Q: What is the target?

A: It is the arginine repressor of Actinomycetota, a regulator of arginine biosynthesis genes.

Q: The target sequence is: MTAPRTRAARLHAITQVLNAQPVRSQAELAHLLSAQGIAVTQATLSRDLVEIGAVRSRAADGSLVYRVNTAPSASTLPTSAQRLERAVSELVLDVQASGNIVVVHTPPGGAQFLASAIDGGEVPGVMGTVAGDDTVLLVSQSPDGGGAVVEYLVSLTTSKGSNL
The starting minibinder is: HHHHYSAAELRRLRRRGMEDADTPEGVALYLFYEFVEHVQRLRREHGAAEARRKGRRRLRAYRRFARKLRGDRRRAVRRMIRDAERILAA

Computed backbone of the complex, before any changes:
């Protein structure tokens, strides 16, 4: 089986492991990556953890575990899911469905950003997007799937963007 | 004050906005990048008068958008609007 060989693939694998389970040491992380066919030196792994902004923070049981921190105190790039949630929360002015078409309105220039975030976030049931300047069209895989896509996008706005 | 952005400067603006995409400031910076790119393209292709007309229309839309926001989101967009006004004033 082909192990990830690129820097990007390695960083993605590290992020996935840290999100999936508590990891308390670099040795433990190296072991988990080795089980996936990824061999890294200690020096490479240490640099990778710095690059993705992984920090040790206290878990519920009091132990220190590695986390890829999305809080402002860590200098990490946002995940695809975080970018999508932010883009929808910040930029969507209106969203409507007609059959399998979803029309989303944004401020001028926001459509390209939102469409990029939608593509990266892999929205369930969307077969494609087209972005203009202030409008994004989404096409649902299901002939009647526009409503489900709207509900998904709306669900991204309920937890965070309005409390500032 | 900076009134014209080179291709390299535009790429840096876009990258900075994308890198901070989980914050209101990053999203606003991305909108600023799109504004500058749009206005400078219009100036090249359709002339200064058209670029100013279209730029002012975009600013009006941004002002309406900012009025619907609160807190850090509103502050970030209002800062972007001030910067965009300087681009059009040049």
């Amino acid at each position: 089986m082909t192990a990830p060989r690129t820097r990007a693939a390695r960083l993605h694998a590290i992020t996935q492991v840290l999100n999936a389970q508590p990891v308390r040491s670099q040795a433990e992380l190296a072991h988990l990556l080795s089980a996936q066919g990824i061999a890294v030196t200690q020096a490479t792994l240490s640099r990778d953890l710095v690059e993705i902004g992984a920090v040790r923070s206290r878990a519920a049981d009091g132990s220190l575990v590695y986390r890829v921190n999305t809080a402002p105190s860590a200098s990490t790039l946002p995940t695809s899911a975080q970018r999508l949630e932010r883009a929808v929360s910040e930029l969507v002015l209106d969203v409507q469905a007609s059959g399998n078409i979803v029309v989303v309105h944004t401020p001028p220039g926001g459509a390209q950003f939102l469409a990029s975030a939608i593509d990266g976030g892999e929205v369930p049931g969307v077969m494609g997007t087209v972005a203009g300047d202030d409008t994004v069209l989404l096409v649902s895989q299901s002939p009647d799937g526009g409503g489900a896509v709207v509900e998904y996008l709306v669900s991204l706005t309920t937890s965070k963007g309005s409390n500032l | 004050h900076h009134h014209h952005y080179s291709a390299a400067e535009l790429r840096r603006l876009r990258r900075r906005g994308m890198e901070d995409a989980d914050t209101p400031e990053g999203v606003a910076l991305y909108l600023f990048y799109e504004f500058v790119e749009h206005v400078q393209r219009l100036r090249r292709e359709h002339g200064a008068a058209e670029a100013r007309r279209k730029g002012r229309r975009r600013l009006r839309a941004y002002r309406r958008f900012a009025r619907k926001l609160r807190g850090d989101r509103r502050r970030a967009v209002r800062r972007m609007i001030r910067d965009a006004e300087r681009i059009l004033a040049a």
Where do they meet?

A: Structures and outcomes here are all computed, with binding changes reflecting how a model judges each variant's interface. The binder covers a nonpolar patch around target L91, P107, P108 and F113, bordered by charged R86, E90 and D133.

Q: Binder Y30, in helix 2, rests on target F113, while loop residue R70 has no steady partner. Is it true that Y30R with R70Q would leave binding unaffected?

A: No, predicted binding drops, and no reliable pose emerges. Arginine may be a poor replacement for a ring against F113.

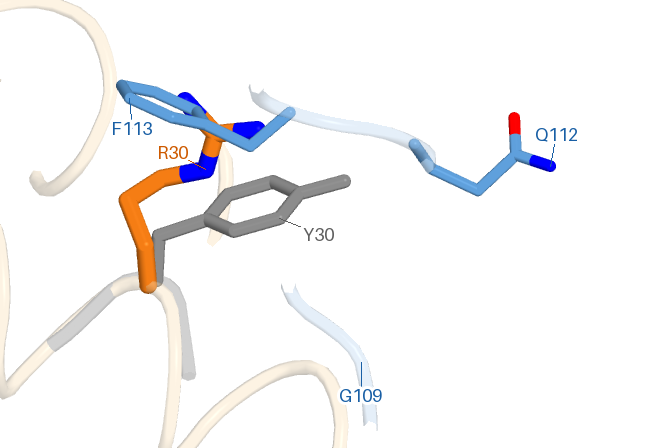
Y30R is overlaid on the earlier pose near target Q112 and F113, with the old side chain gray, the new orange and target residues blue. Only one of the repeated predictions is pictured each time, with dashes for its possible hydrogen bonds; the text follows the consensus of the predictions, so the two can differ.

Q: Binder V27 touches target E90, L91 and F113, and F65, in helix 3, touches target E90, L93 and P107. Tell me if V27Y with F65K compromises binding.

A: Yes, modelled binding is compromised, and the placement is uncertain. Tyrosine might crowd its neighbours, or lysine might suit the nonpolar surface poorly.

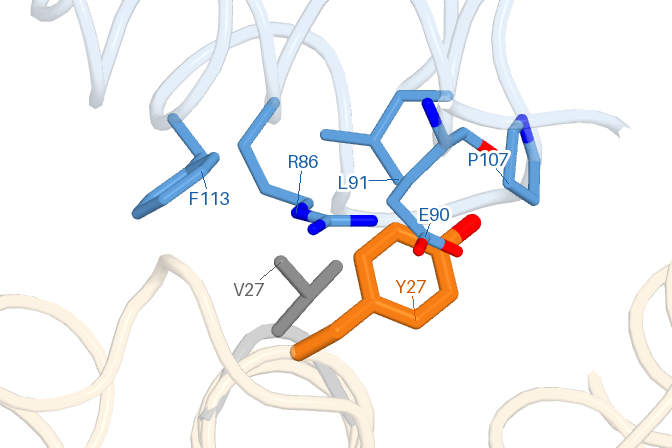
V27Y is overlaid on the earlier pose beside target E90, L91 and F113.

Q: Binder R58 lies against target P108 and forms a salt bridge with target D133. With R58V and F65I, would binding get stronger?

A: No, it is predicted to weaken, with no dependable pose. Valine cannot form that bridge and isoleucine lacks a ring, so either could be responsible.

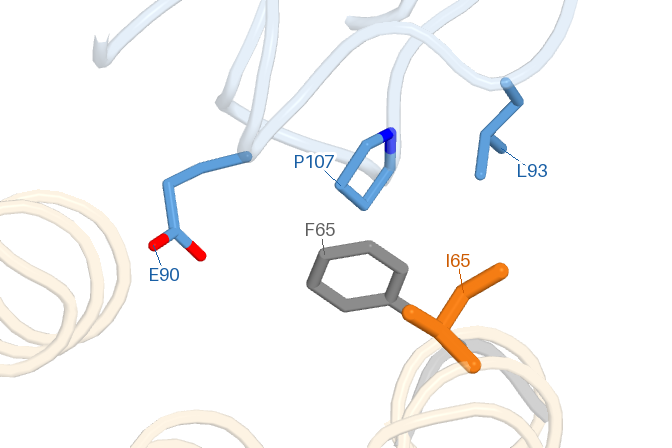
F65I is overlaid on the earlier pose near target E90, L93 and P107.

Q: Binder M18 and Y30 both lean on target F113. Summarise the consequence of M18A with Y30M.

A: Reduced binding is expected, and the docking is unresolved. Smaller side chains probably cover F113 less well.

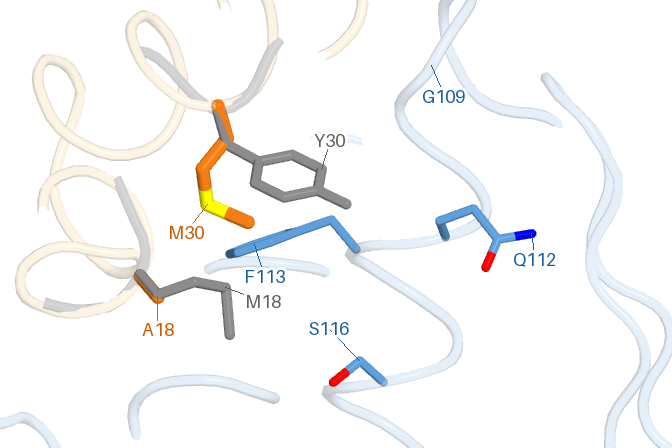
M18A and Y30M are overlaid on the earlier pose around target Q112, F113 and S116.

Q: Binder P24 grazes target R86 and E90. Would P24Y, together with Y30N by target F113 and R58K by target D133, leave binding unaffected?

A: No, computed binding drops, leaving no trustworthy contacts. As with arginine and methionine at position 30, losing the ring is a plausible but unisolated cause.

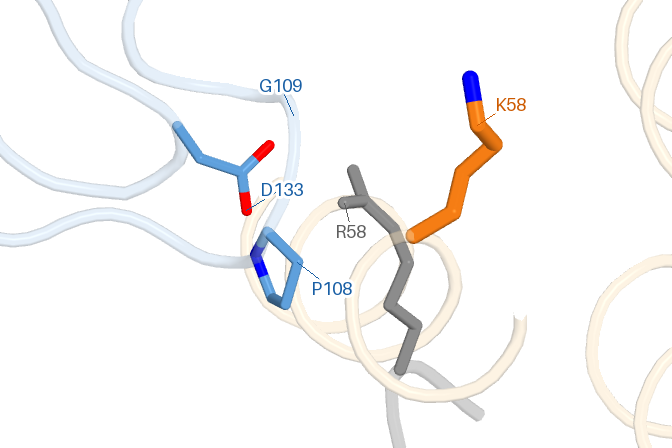
R58K is overlaid on the earlier pose beside target P108 and D133.

Q: Binder F65 sits by target L93 and P107, while loop residue G71 makes no lasting contact. Tell me if F65L with G71L compromises binding.

A: Yes, predicted binding suffers, and the pose is doubtful. Leucine may not replace a flat ring, or the loop may need glycine's flexibility.

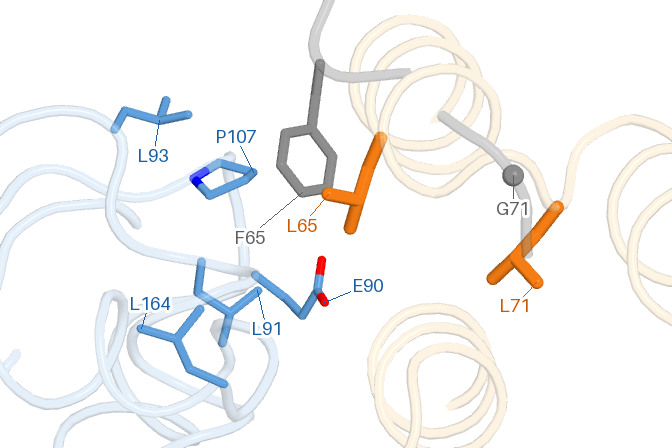
F65L and G71L appear with target E90, L93 and P107.

Q: Binder T23 brushes target R86, and Y62 lies on target P107 and P108, hydrogen bonding to the latter's backbone. Would T23V with Y62S strengthen binding?

A: No, it is expected to weaken, with no settled placement. Serine is probably too short to do tyrosine's job. The starting design remains the running best.

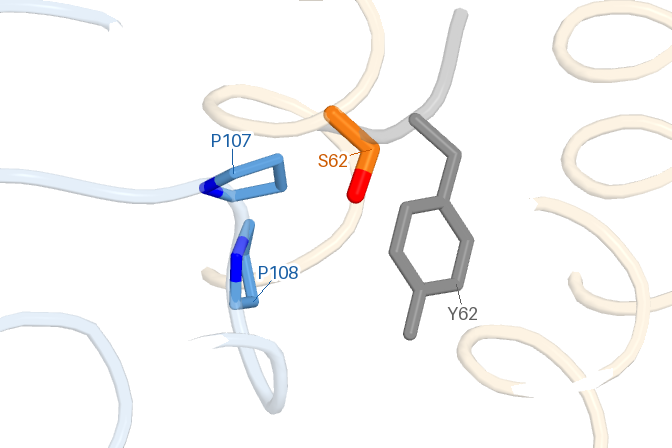
Y62S appears with target P107 and P108.

Q: Binder G17, in helix 1, has no steady partner, and P24 only skims target R86 and E90. Summarise the consequence of G17A with P24S.

A: Greatly enhanced predicted binding, so both mutations enter the running best. Neither new residue holds a target contact, but the pose shifts: binder L13 and R16 reach target V50, binder L29 meets target S46, and binder D22 leaves target P78. The benefit may be indirect, perhaps through alanine steadying its helix or serine freeing the backbone.

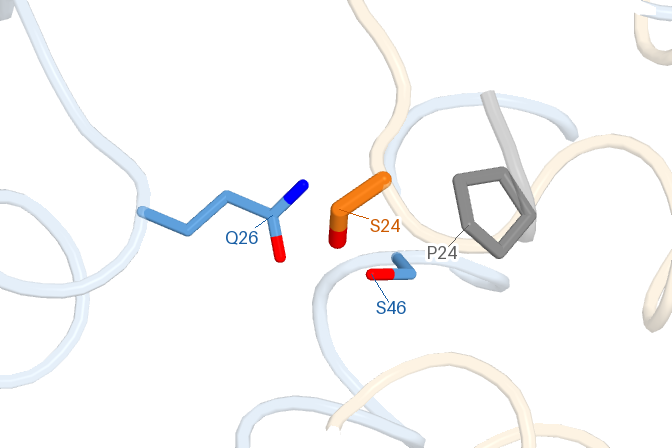
P24S appears near target Q26 and S46, with the old binder overlaid on the new pose.

Q: Binder R12 and D83 lack steady target contacts. Is it true that adding R12Y and D83I would leave binding unaffected?

A: No, modelled binding drops. Y12 grazes target G53 and binder F65 gains target L91, but the binder shifts off target V50 and S46, which may contribute.

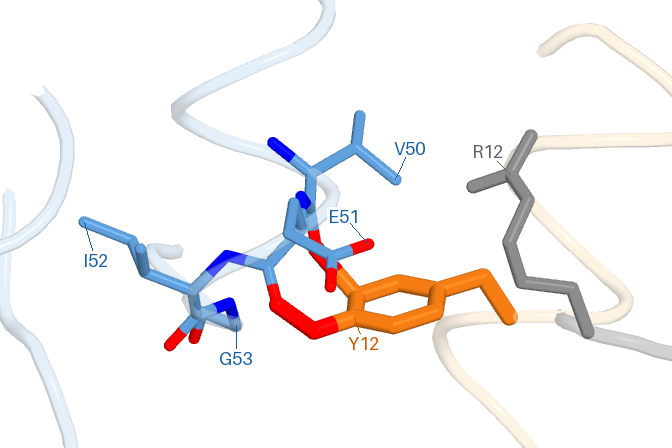
R12Y appears with target V50 and G53.

Q: Binder L31 lightly touches target P107 through G110, and F32 has no regular partner. Tell me if L31M with F32H compromises binding.

A: Yes, predicted binding is badly compromised. M31 settles against target L91, G109 and G110, and hydrogen bonds appear elsewhere, although binder L29 loses target S46. These contacts don't explain so large a fall.

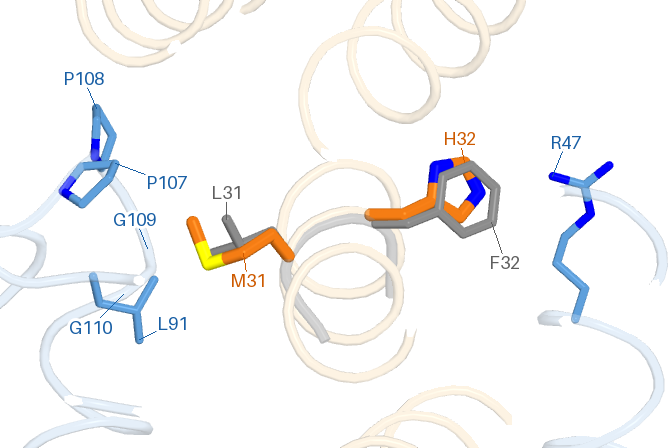
L31M and F32H appear with target L91, G109 and G110.

Q: Binder R58 still pairs with target D133, and F65 covers target L93 and P107. With R58K and F65E, would binding get stronger?

A: No, computed binding weakens sharply, without a credible pose. Lysine keeps the positive charge, so glutamate on a nonpolar surface seems the likelier problem.

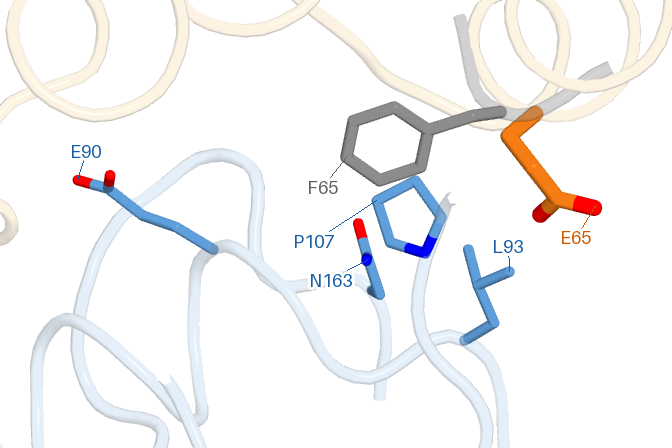
F65E is overlaid on the earlier pose near target E90, L93 and P107.

Q: Binder L29 touches target S46, A61 touches target P108, and R73 meets target E90 and hydrogen bonds to target S89's backbone. Summarise the consequence of L29Q, A61M and R73L.

A: Greatly reduced binding is predicted, and the placement is unreliable. Methionine may crowd P108, leucine cannot keep arginine's hydrogen bond, and glutamine may pack less well.

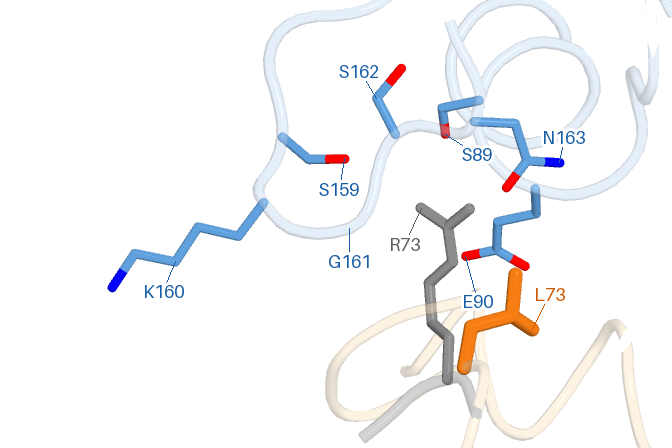
R73L is overlaid on the earlier pose beside target S89 and E90.

Q: Binder V27 now contacts target E90 and L91, with F65 on target L93 and P107. Would V27I with F65Y leave binding unaffected?

A: No, predicted binding rises, and this becomes the running best. I27 adds target R86 and F113, while Y65 keeps P107 and hydrogen bonds to E90's backbone. The pose shifts off target V50 and S46, so those contacts seem dispensable. Either the fuller packing or the new hydroxyl could help.

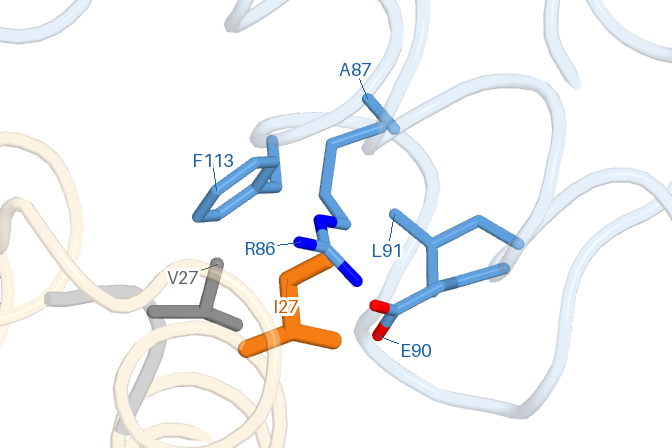
V27I appears among target R86, E90, L91 and F113.

Q: Binder D20 has no steady partner, E34 touches target G109, and L69 grazes target E90. Tell me if D20L, E34R and L69F compromise binding.

A: They don't; they greatly strengthen modelled binding, and all are carried forward. In a shifted pose, L20 meets target R56 and F69 rests on E90. R34 keeps G109, hydrogen bonds to target Q112 and forms a salt bridge with target D133. Reversing the charge near that aspartate plausibly helps, though its share is unknown.

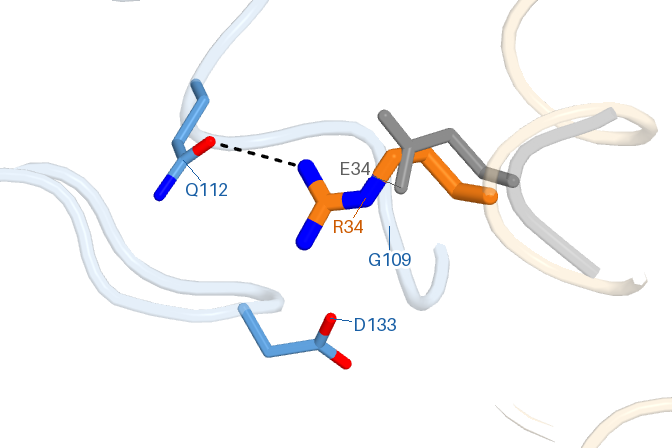
E34R appears with target G109, Q112 and D133, with the old binder overlaid on the new pose.

Q: Binder I27 touches target R86, E90, L91 and F113, while R79, in helix 4, has no lasting contact. Would I27V with R79Q strengthen binding?

A: No, predicted binding stays about the same, and the running best stands. V27 loses only E90, Q79 brushes target Q42 and S46, and binder S24 hydrogen bonds to target R86. Valine apparently fills this spot adequately.

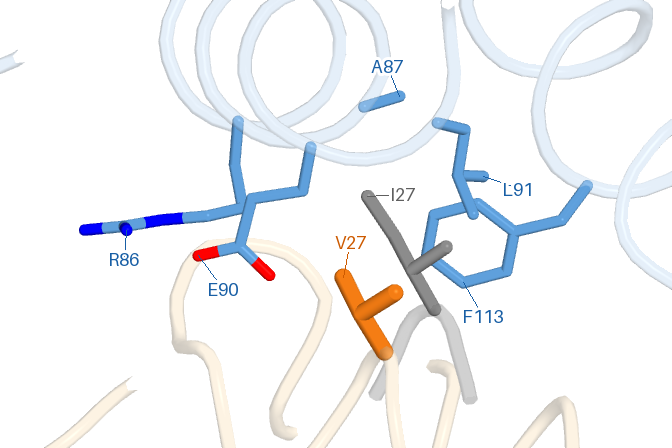
I27V appears among target R86, E90, L91 and F113.

Q: Which design is best overall?

A: The one carrying G17A, D20L, P24S, V27I, E34R, F65Y and L69F, with a confidently modelled interface and far better predicted binding than the start. Its sequence is: HHHHYSAAELRRLRRRAMELADTSEGIALYLFYRFVEHVQRLRREHGAAEARRKGRRRLRAYRRYARKFRGDRRRAVRRMIRDAERILAA

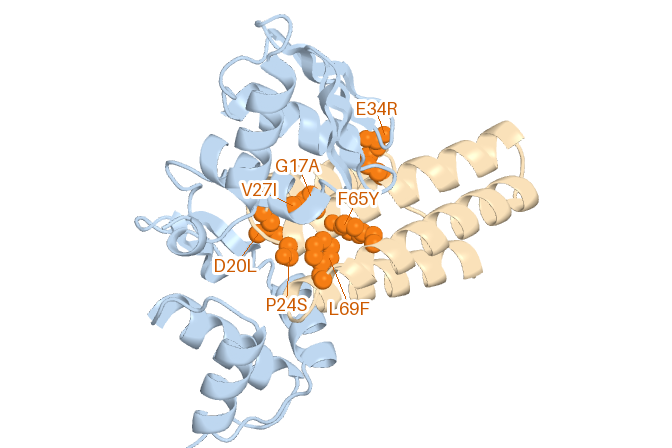
The final complex shows the target pale blue, the binder pale orange and the mutated side chains as orange spheres.

Q: What does this target want from a binder?

A: The predictions favor nonpolar cover for target F113 and L91, supplied by binder M18, Y30, L31 and isoleucine or valine at 27. They favor aromatic rings at binder 62 and 65 beside target P107, where tyrosines can also hydrogen bond to the target's backbone. Around the edge, they favor binder arginines at 34 and 58 facing target D133, and at 73 facing target E90. Binder A17 with S24, and L20 with F69, belong to favored combinations.

Since every mutation comes with others, these preferences are inferences. The predictions argue against removing the rings at binder 30, 62 or 65, placing a charge at 65, or assuming that extra contacts alone improve a design.